Redesigning a small helical binder for a Pseudomonas Imm50 family immunity protein

The surface that the binder covers on this Pseudomonas Imm50 family immunity protein is a patch of beta strands bordered by loops. The strands present aliphatic side chains, a histidine and several charged groups, while the loops add a valine, a glycine and further charges. The binder, a 63-residue helical miniprotein, lies across the patch with its first two helices. All structures and binding effects described here, however plausible, are predictions and not measurements.

The target sequence is MEIWTENLVDATALKAIYGQDMPSLEGINLHGIDIQRDGPRVLLRFDLREFPKQPPKKWESSGFNRVQLRLLAVGVSELQINGLQSNCILDLSVTEEKGVIRLRADNGAVKIDIAAEHLIIDGVSAYCDE

The starting binder sequence is MSKKEELKKMFREALVLLAAGKGEKARERWKQFEEAYEIFKKGKYDEAEKEFKELIKELKEEL

The two are predicted to dock like this:
Amino acid sequence: MEIWTENLVDATALKAIYGQDMPSLEGINLHGIDIQRDGPRVLLRFDLREFPKQPPKKWESSGFNRVQLRLLAVGVSELQINGLQSNCILDLSVTEEKGVIRLRADNGAVKIDIAAEHLIIDGVSAYCDE
Amino acid sequence: MSKKEELKKMFREALVLLAAGKGEKARERWKQFEEAYEIFKKGKYDEAEKEFKELIKELKEEL
């Protein structure tokens, strides 16, 4: 089982939340994509399918049931986005070869293909969705 | 730890600081990073180290 988090600049925030049960990027719910020329960088904002088994106390007491990840690709050299959906469920693939990280997803209606030099957790948050 | 591995820790620190930054100089700092990383990729580790140290110092002062 390949662990996509090995490509992260710093996985500390995610490990603090998920412990040894690091979340997969299967079935993520994509909320947004932000593209900035400085870097160049692309931010993917999405809900993880998995909620941590031992969540932070504040999350438990707040009744949160969704985790949102802000995943930032830096040093972007290739970017392709085809199609869009208001309810966009994807299996996001992360691979690395010779210093190039590839982010790929294709659910038949939406296709994302990003080539980048670095991958950063820009933020992890929780919220309540009914 | 090799010089290359030391530099990886440095540019990873710079990236975290850059992602957190919101200053008026953000474009300049991202360009500075891009140039330093190209030097690193060419294997010019002493030169890259100098550039990353200066960048990190400037980023910390701007926070």
């Amino acid at each position: 089982m390949e662990i996509w988090t090995e490509n992260l600049v710093d996985a500390t925030a995610l490990k603090a939340i998920y412990g040894q049960d690091m979340p997969s990027l299967e079935g993520i719910n994509l909320h947004g994509i932000d593209i900035q020329r400085d870097g160049p960088r692309v931010l993917l904002r999405f809900d993880l399918r998995e909620f941590p088994k031992q969540p932070p106390k504040k999350w438990e007491s707040s009744g949160f049931n969704r985790v949102q990840l802000r995943l930032l690709a830096v040093g972007v050299s290739e970017l392709q986005i085809n199609g869009l959906q208001s309810n966009c469920i994807l299996d996001l693939s992360v691979t690395e070869e010779k210093g190039v990280i590839r982010l790929r997803a294709d659910n038949g209606a939406v296709k994302i293909d990003i080539a980048a030099e670095h991958l950063i957790i820009d933020g992890v948050s929780a919220y309540c969705d009914e | 730890m090799s010089k290359k591995e030391e530099l990886k820790k440095m540019f990873r620190e710079a990236l975290v600081l850059l992602a957190a930054g919101k200053g008026e100089k953000a474009r300049e700092r991202w360009k500075q990073f891009e140039e330093a990383y190209e030097i690193f990729k060419k294997g010019k580790y002493d030169e890259a180290e100098k550039e990353f140290k200066e960048l990190i110092k400037e980023l910390k002062e701007e926070l």

Each candidate makes substitutions in the parent sequence, meaning the best binder so far, and is compared with it. Residues belong to the binder unless identified as the target's.

With Phe11→Leu and Leu15→Thr, the first candidate is expected to bind far less tightly. Both positions lie in helix 1, where Phe11 rests on target His118 and Leu15 covers target Val74, His118 and Ile120. The candidate yields no reliable model of the complex. Threonine is smaller and more polar than leucine and probably covers this nonpolar patch poorly, although the paired substitutions cannot be separated.

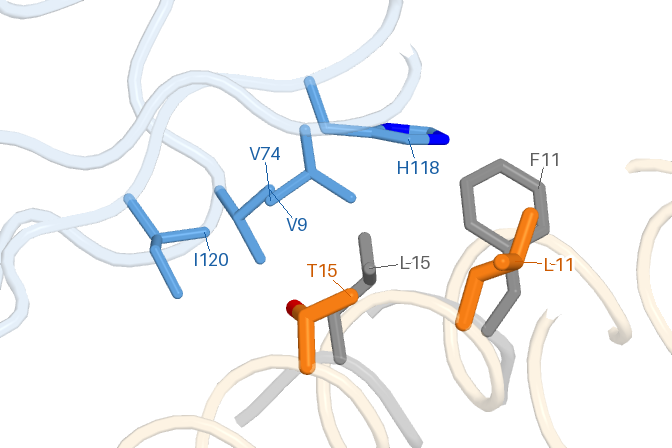
Leu15→Thr and Phe11→Leu are shown near target Val9, Val74, His118 and Ile120, with old side chains gray, new ones orange and target residues blue, as in all close-ups. Each close-up shows one of several predicted models, with close polar atoms joined by dashes; the text follows the consensus of the predictions, so the two can differ.

The predicted effect of Arg12→Tyr with Glu34→Lys is unfavorable. In the parent, Arg12 of helix 1 lies against target Val9, and Glu34 of helix 2 hydrogen bonds to the backbone of target Gly39. Tyrosine lacks arginine's flexibility, and lysine cannot accept a hydrogen bond through its side chain. Either could matter, but the new arrangement remains uncertain.

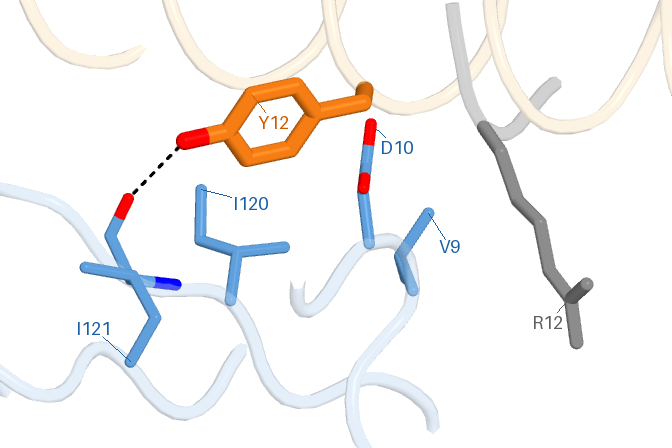
Arg12→Tyr is shown near target Val9, Asp10, Ile120 and Ile121.

The candidate carrying Leu15→Tyr and Arg27→Gly is predicted to be a much looser binder than the parent, and it has no dependable placement on the target. Tyrosine may be too bulky for the leucine site. Glycine removes the salt bridge from Arg27, in helix 2, to target Asp38, and may also loosen the helix.

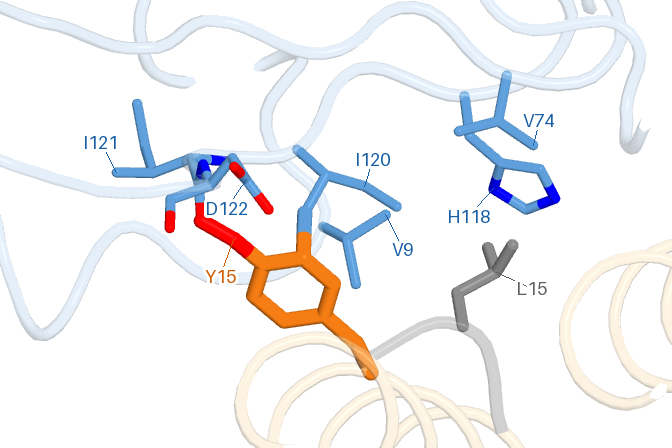
Leu15→Tyr is shown near target Val74, His118 and Ile120.

With Arg27→Trp, Glu34→Trp and Tyr37→Ser, binding is expected to weaken greatly. These helix 2 substitutions remove the charge paired with target Asp38, the carboxylate at target Gly39 and the ring lying on target Glu117 and His118. No credible complex emerges to show which matters most.

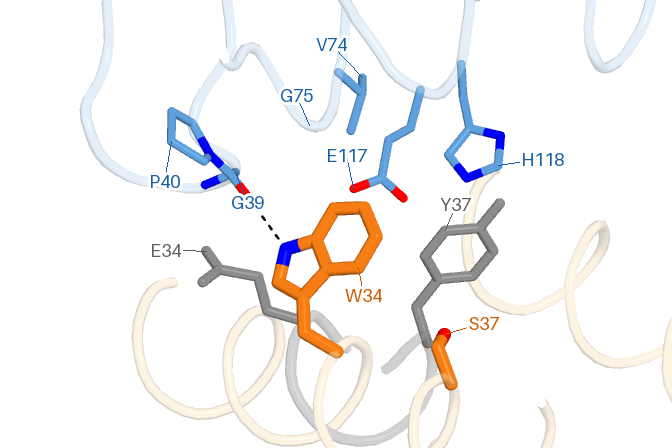
Glu34→Trp and Tyr37→Ser are shown near target Gly39, Pro40, Glu117 and His118.

Combining Arg12→Leu, Ala19→Val and Lys41→Met has a strongly unfavorable predicted effect. Ala19, in helix 1, only grazes target Leu72 and Asp122, whereas Lys41, in helix 2, forms a salt bridge with target Glu117 that methionine cannot make. Arg12 also gives up its long, charged side chain. The binder's position is unresolved, and the loss cannot be assigned to any one substitution.

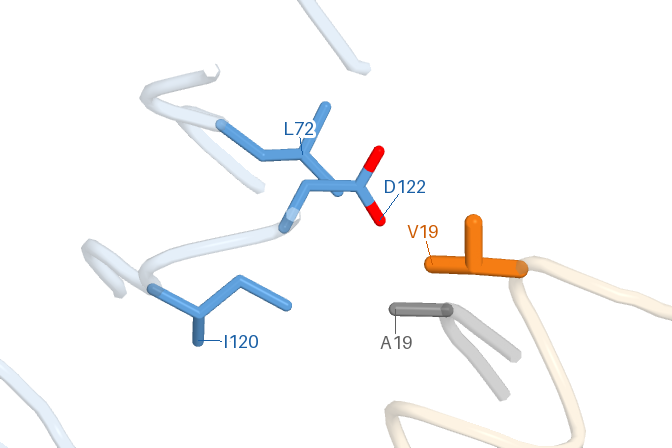
Ala19→Val is shown near target Leu72, Ile120 and Asp122.

The single substitution Phe11→His is predicted to loosen binding relative to the parent. Histidine keeps a flat ring to offer target His118, but a more polar one. No trustworthy complex is obtained, so a preference for nonpolar character here is only an inference.

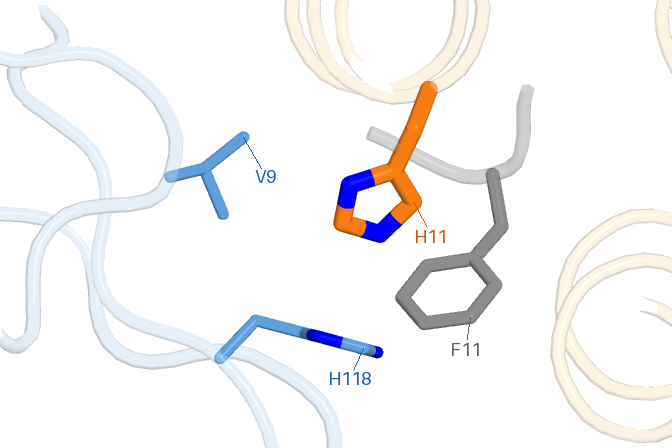
Phe11→His is shown near target Val9 and His118.

With Arg12→Gln and Ala19→Gly, the binder is expected to bind far less tightly, and its placement is again uncertain. Glutamine is shorter than the arginine beside target Val9 and has no charge. Glycine removes the methyl group near target Leu72 and favors a helix less than alanine does.

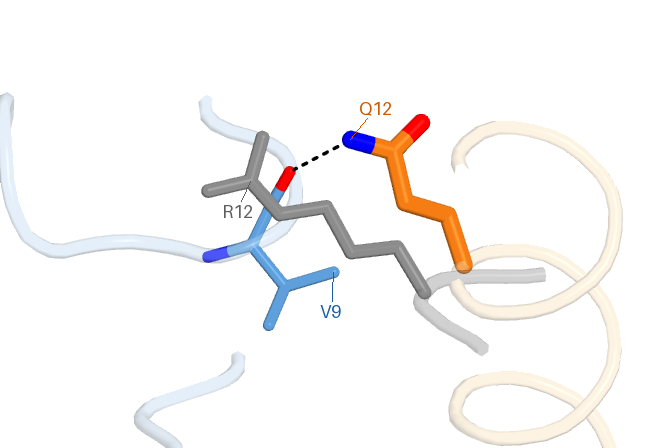
Arg12→Gln is shown near target Val9.

The predicted effect of Arg12→Ile alone is strongly unfavorable, with no convincing complex. Isoleucine might seem a natural partner for target Val9, so the result is instructive. Because nothing else changes, it suggests that position 12 needs arginine's reach or polar tip, and it offers a possible explanation for the earlier losses involving this position.

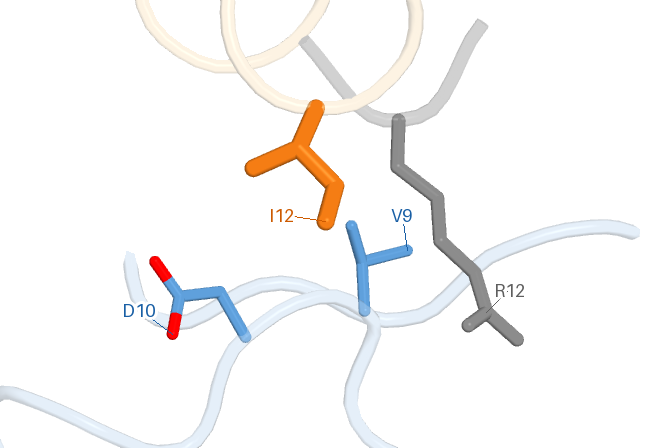
Arg12→Ile is shown near target Val9 and Asp10.

The candidate with Arg27→Pro, Lys31→Arg and Glu49→Gln is predicted to bind more tightly than the parent. Pro27 still touches target Asp38, while the salt bridge passes to Arg31, one turn along helix 2, where lysine made no lasting contact. Arg31 also inherits the proximity to the like-charged target Arg37. Gln49, in helix 3, has no steady target contact. The relocated bridge is a plausible, though unisolated, source of the gain, and all three substitutions enter the parent sequence.

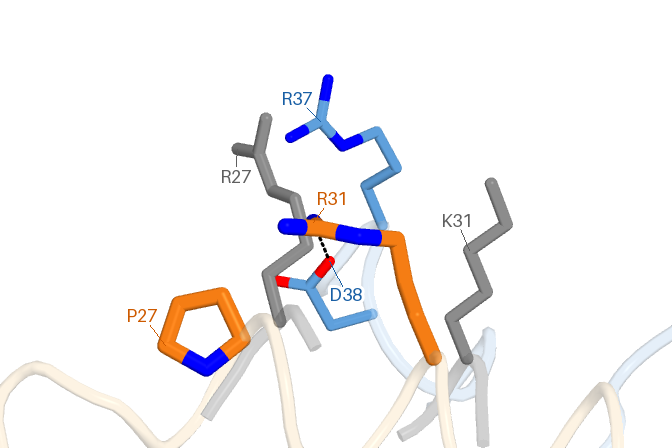
Arg27→Pro and Lys31→Arg are shown near target Arg37 and Asp38.

With Tyr37→Asp, Ile39→Ser and Glu61→Gln, much weaker binding is expected, and no reliable complex is found. Of the original residues, only Tyr37 steadily touches the target. Aspartate would replace its ring with a negative charge beside target Glu117, a likely repulsion. The substitutions in helix 2 at position 39 and helix 3 at position 61 could also affect the fold.

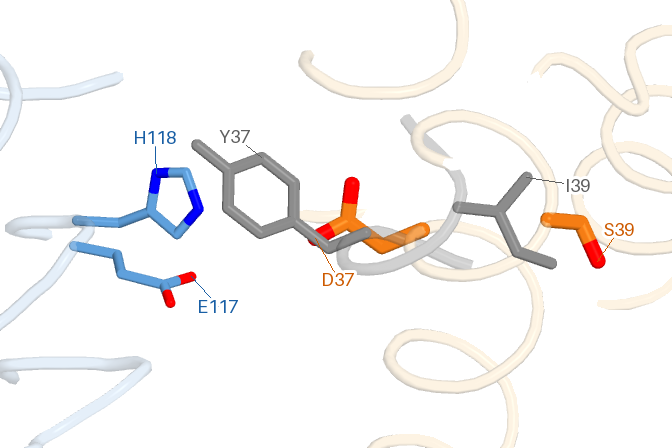
Tyr37→Asp and Ile39→Ser are shown with target Glu117 and His118.

Glu34→Asp has an unfavorable predicted effect. The shorter side chain keeps the hydrogen bond to target Gly39 but brings its charge close to target Asp38. Tyr37 gains hydrogen bonds to target Glu117 and His118, while Pro27 loses contact with target Asp38 and Phe33, in helix 2, with target His118. Repulsion and lost packing may outweigh the new bonds.

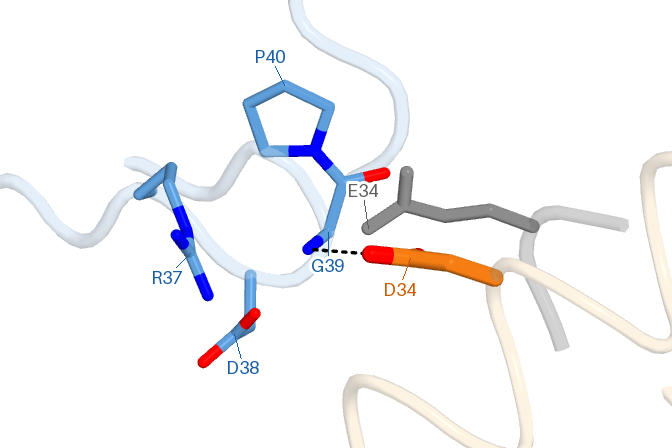
Glu34→Asp is shown near target Arg37, Asp38, Gly39 and Pro40.

Ala19→Val, now on its own, is predicted to give a tighter binder than the parent. Valine packs against target Ile120 and Asp122, which alanine hardly reaches, and presumably fills spare room. Arg31 settles against target Asp38, although Pro27 leaves that residue and Leu15 leaves target Ile120. Val19 is carried forward. Its earlier appearance in a poor candidate shows how companion substitutions, or a different parent, can hide a useful change.

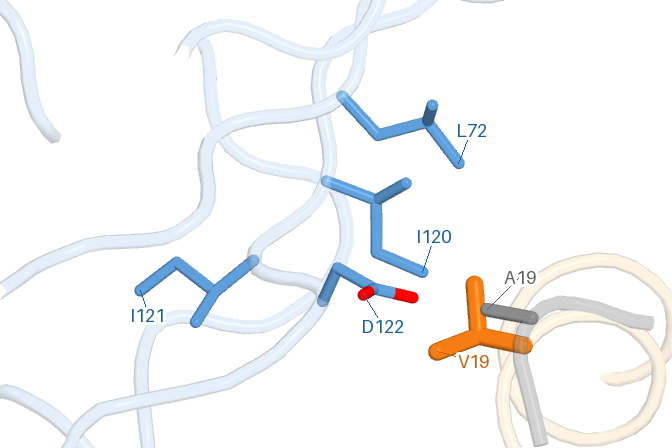
Ala19→Val is shown near target Leu72, Ile120, Ile121 and Asp122.

With Arg12→Met, Arg31→Gln and Tyr37→Phe, the binder is expected to bind far less tightly. In the current parent, Arg12 hydrogen bonds to the backbone of target Leu8 and Val9, which methionine's side chain cannot do in the same way. This fits the other losses at position 12. However, the charge paired with target Asp38 and the tyrosine hydroxyl also disappear, and no dependable model separates the effects.

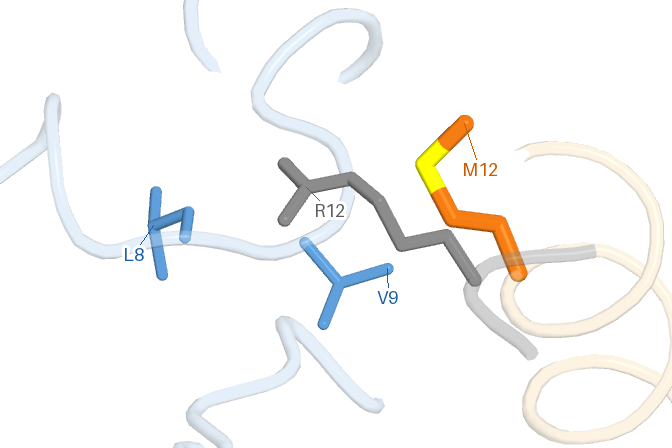
Arg12→Met is shown near target Leu8 and Val9.

The predicted effect of Phe11→Ile with Lys57→Arg is favorable, and both join the parent sequence. Ile11 only brushes target His118, and position 57, in helix 3, has no steady target contact before or after. The contacts do not explain the gain, but they indicate that an aromatic ring is not required at position 11.

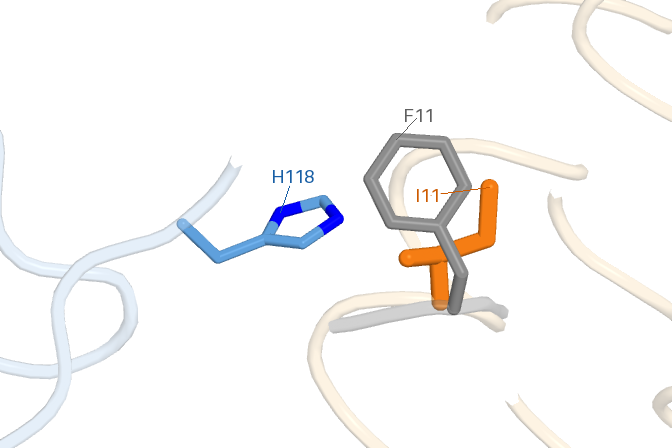
Phe11→Ile is shown near target His118.

In this new parent, Glu34→Asp is predicted to loosen binding. Glu34 rests on target Gly39, whereas Asp34 forms a salt bridge with target Arg41 and presses against the like-charged target Asp38. Ile11 and Phe33 gain packing, but Trp30, in helix 2, loses target Asp38 and Val74, and Leu15 loses target Val9. The new salt bridge apparently does not repay these costs.

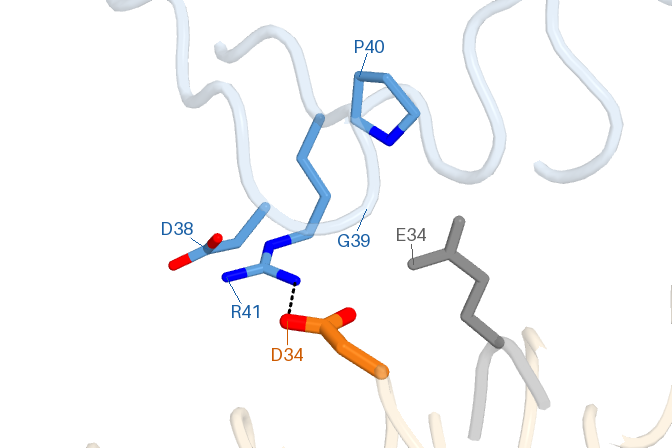
Glu34→Asp is shown near target Asp38, Gly39, Pro40 and Arg41.

With Lys8→Arg and Ala14→Ile in helix 1 and Lys50→Arg in helix 3, weaker binding is expected. None of these positions steadily contacts the target in either form. Tyr37 gains a hydrogen bond to target Glu117 and Phe33 leaves target His118, so the effect is probably indirect, perhaps through altered helix packing.

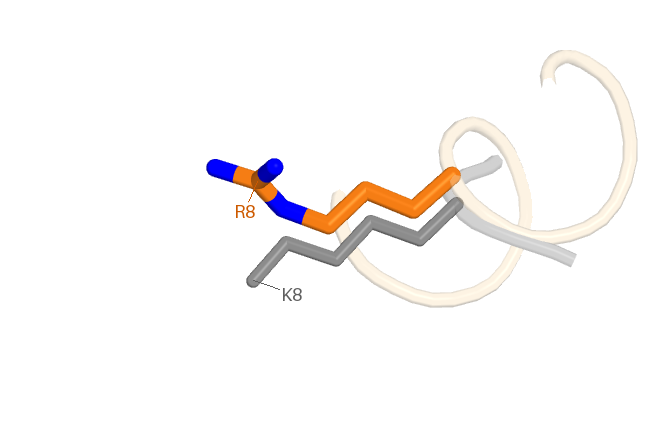
Lys8→Arg is shown with no target residue close enough to draw.

Together, Phe33→Tyr, Glu34→Asp and Lys42→Ala have a roughly neutral predicted effect, and the parent is retained. The ring at position 33 moves from target His118 to target Val74, and Asp34 pairs with target Arg41 without crowding target Asp38. Tyr37 hydrogen bonds to target Glu117, but Trp30 loses target Asp38 and Val74. Position 42, in helix 2, stays off the interface. Gains and losses appear to balance.

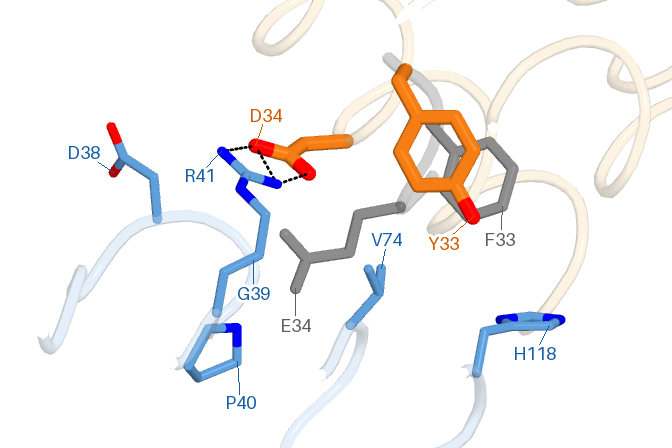
Glu34→Asp and Phe33→Tyr are shown near target Asp38, Arg41, Val74 and His118.

The candidate carrying Arg31→Lys, Glu34→Asp and Tyr37→Ser is predicted to be on par with the parent, which is retained. Lys31 and Ser37 make no steady target contact, and Trp30 and Phe33 lose some packing. Possibly in compensation, Asp34 pairs with target Arg41, and the like-charge approaches of Arg31 to target Arg37 and Glu38 to target Glu117 disappear. Neither Arg31 nor Tyr37 is therefore indispensable in this setting.

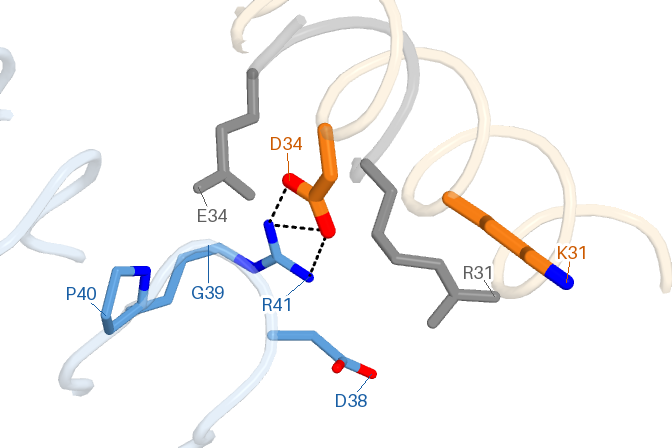
Glu34→Asp and Arg31→Lys are shown near target Asp38, Gly39, Pro40 and Arg41.

The best design overall carries Phe11→Ile, Ala19→Val, Arg27→Pro, Lys31→Arg, Glu49→Gln and Lys57→Arg. It is predicted to bind far better than the starting binder, with a confidently modelled interface.

Its sequence is MSKKEELKKMIREALVLLVAGKGEKAPERWRQFEEAYEIFKKGKYDEAQKEFKELIRELKEEL

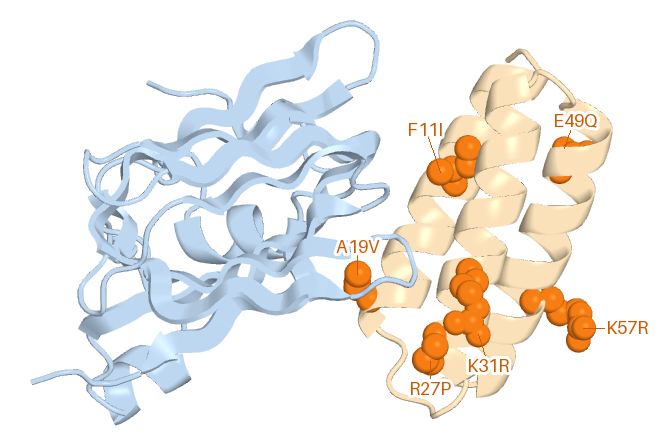
The final complex is shown with the target pale blue, the binder pale orange and the side chains that differ from the start as orange spheres.

For this target, the predictions favor a nonpolar center with polar anchors around it. On helix 1, they favor arginine at position 12 to reach the backbone of target Val9, leucine at 15 over target Val9, Val74 and His118, and valine at 19 against target Ile120. On helix 2, Trp30 spans target Asp38, Arg41, Leu72 and Val74, although it is never substituted, and the rings of Phe33 and Tyr37 cover target His118. Positive charges at 31 and 41 complement target Asp38 and Glu117, though the contacts at 31, 33 and 37 can be traded for others. Glutamate at 34, beside target Gly39, is preferred to aspartate, which breaks even only alongside other substitutions. The predictions argue against replacing Arg12 or putting histidine at 11 and, less directly, against threonine or tyrosine at 15 and negative charge crowding target Asp38 or Glu117.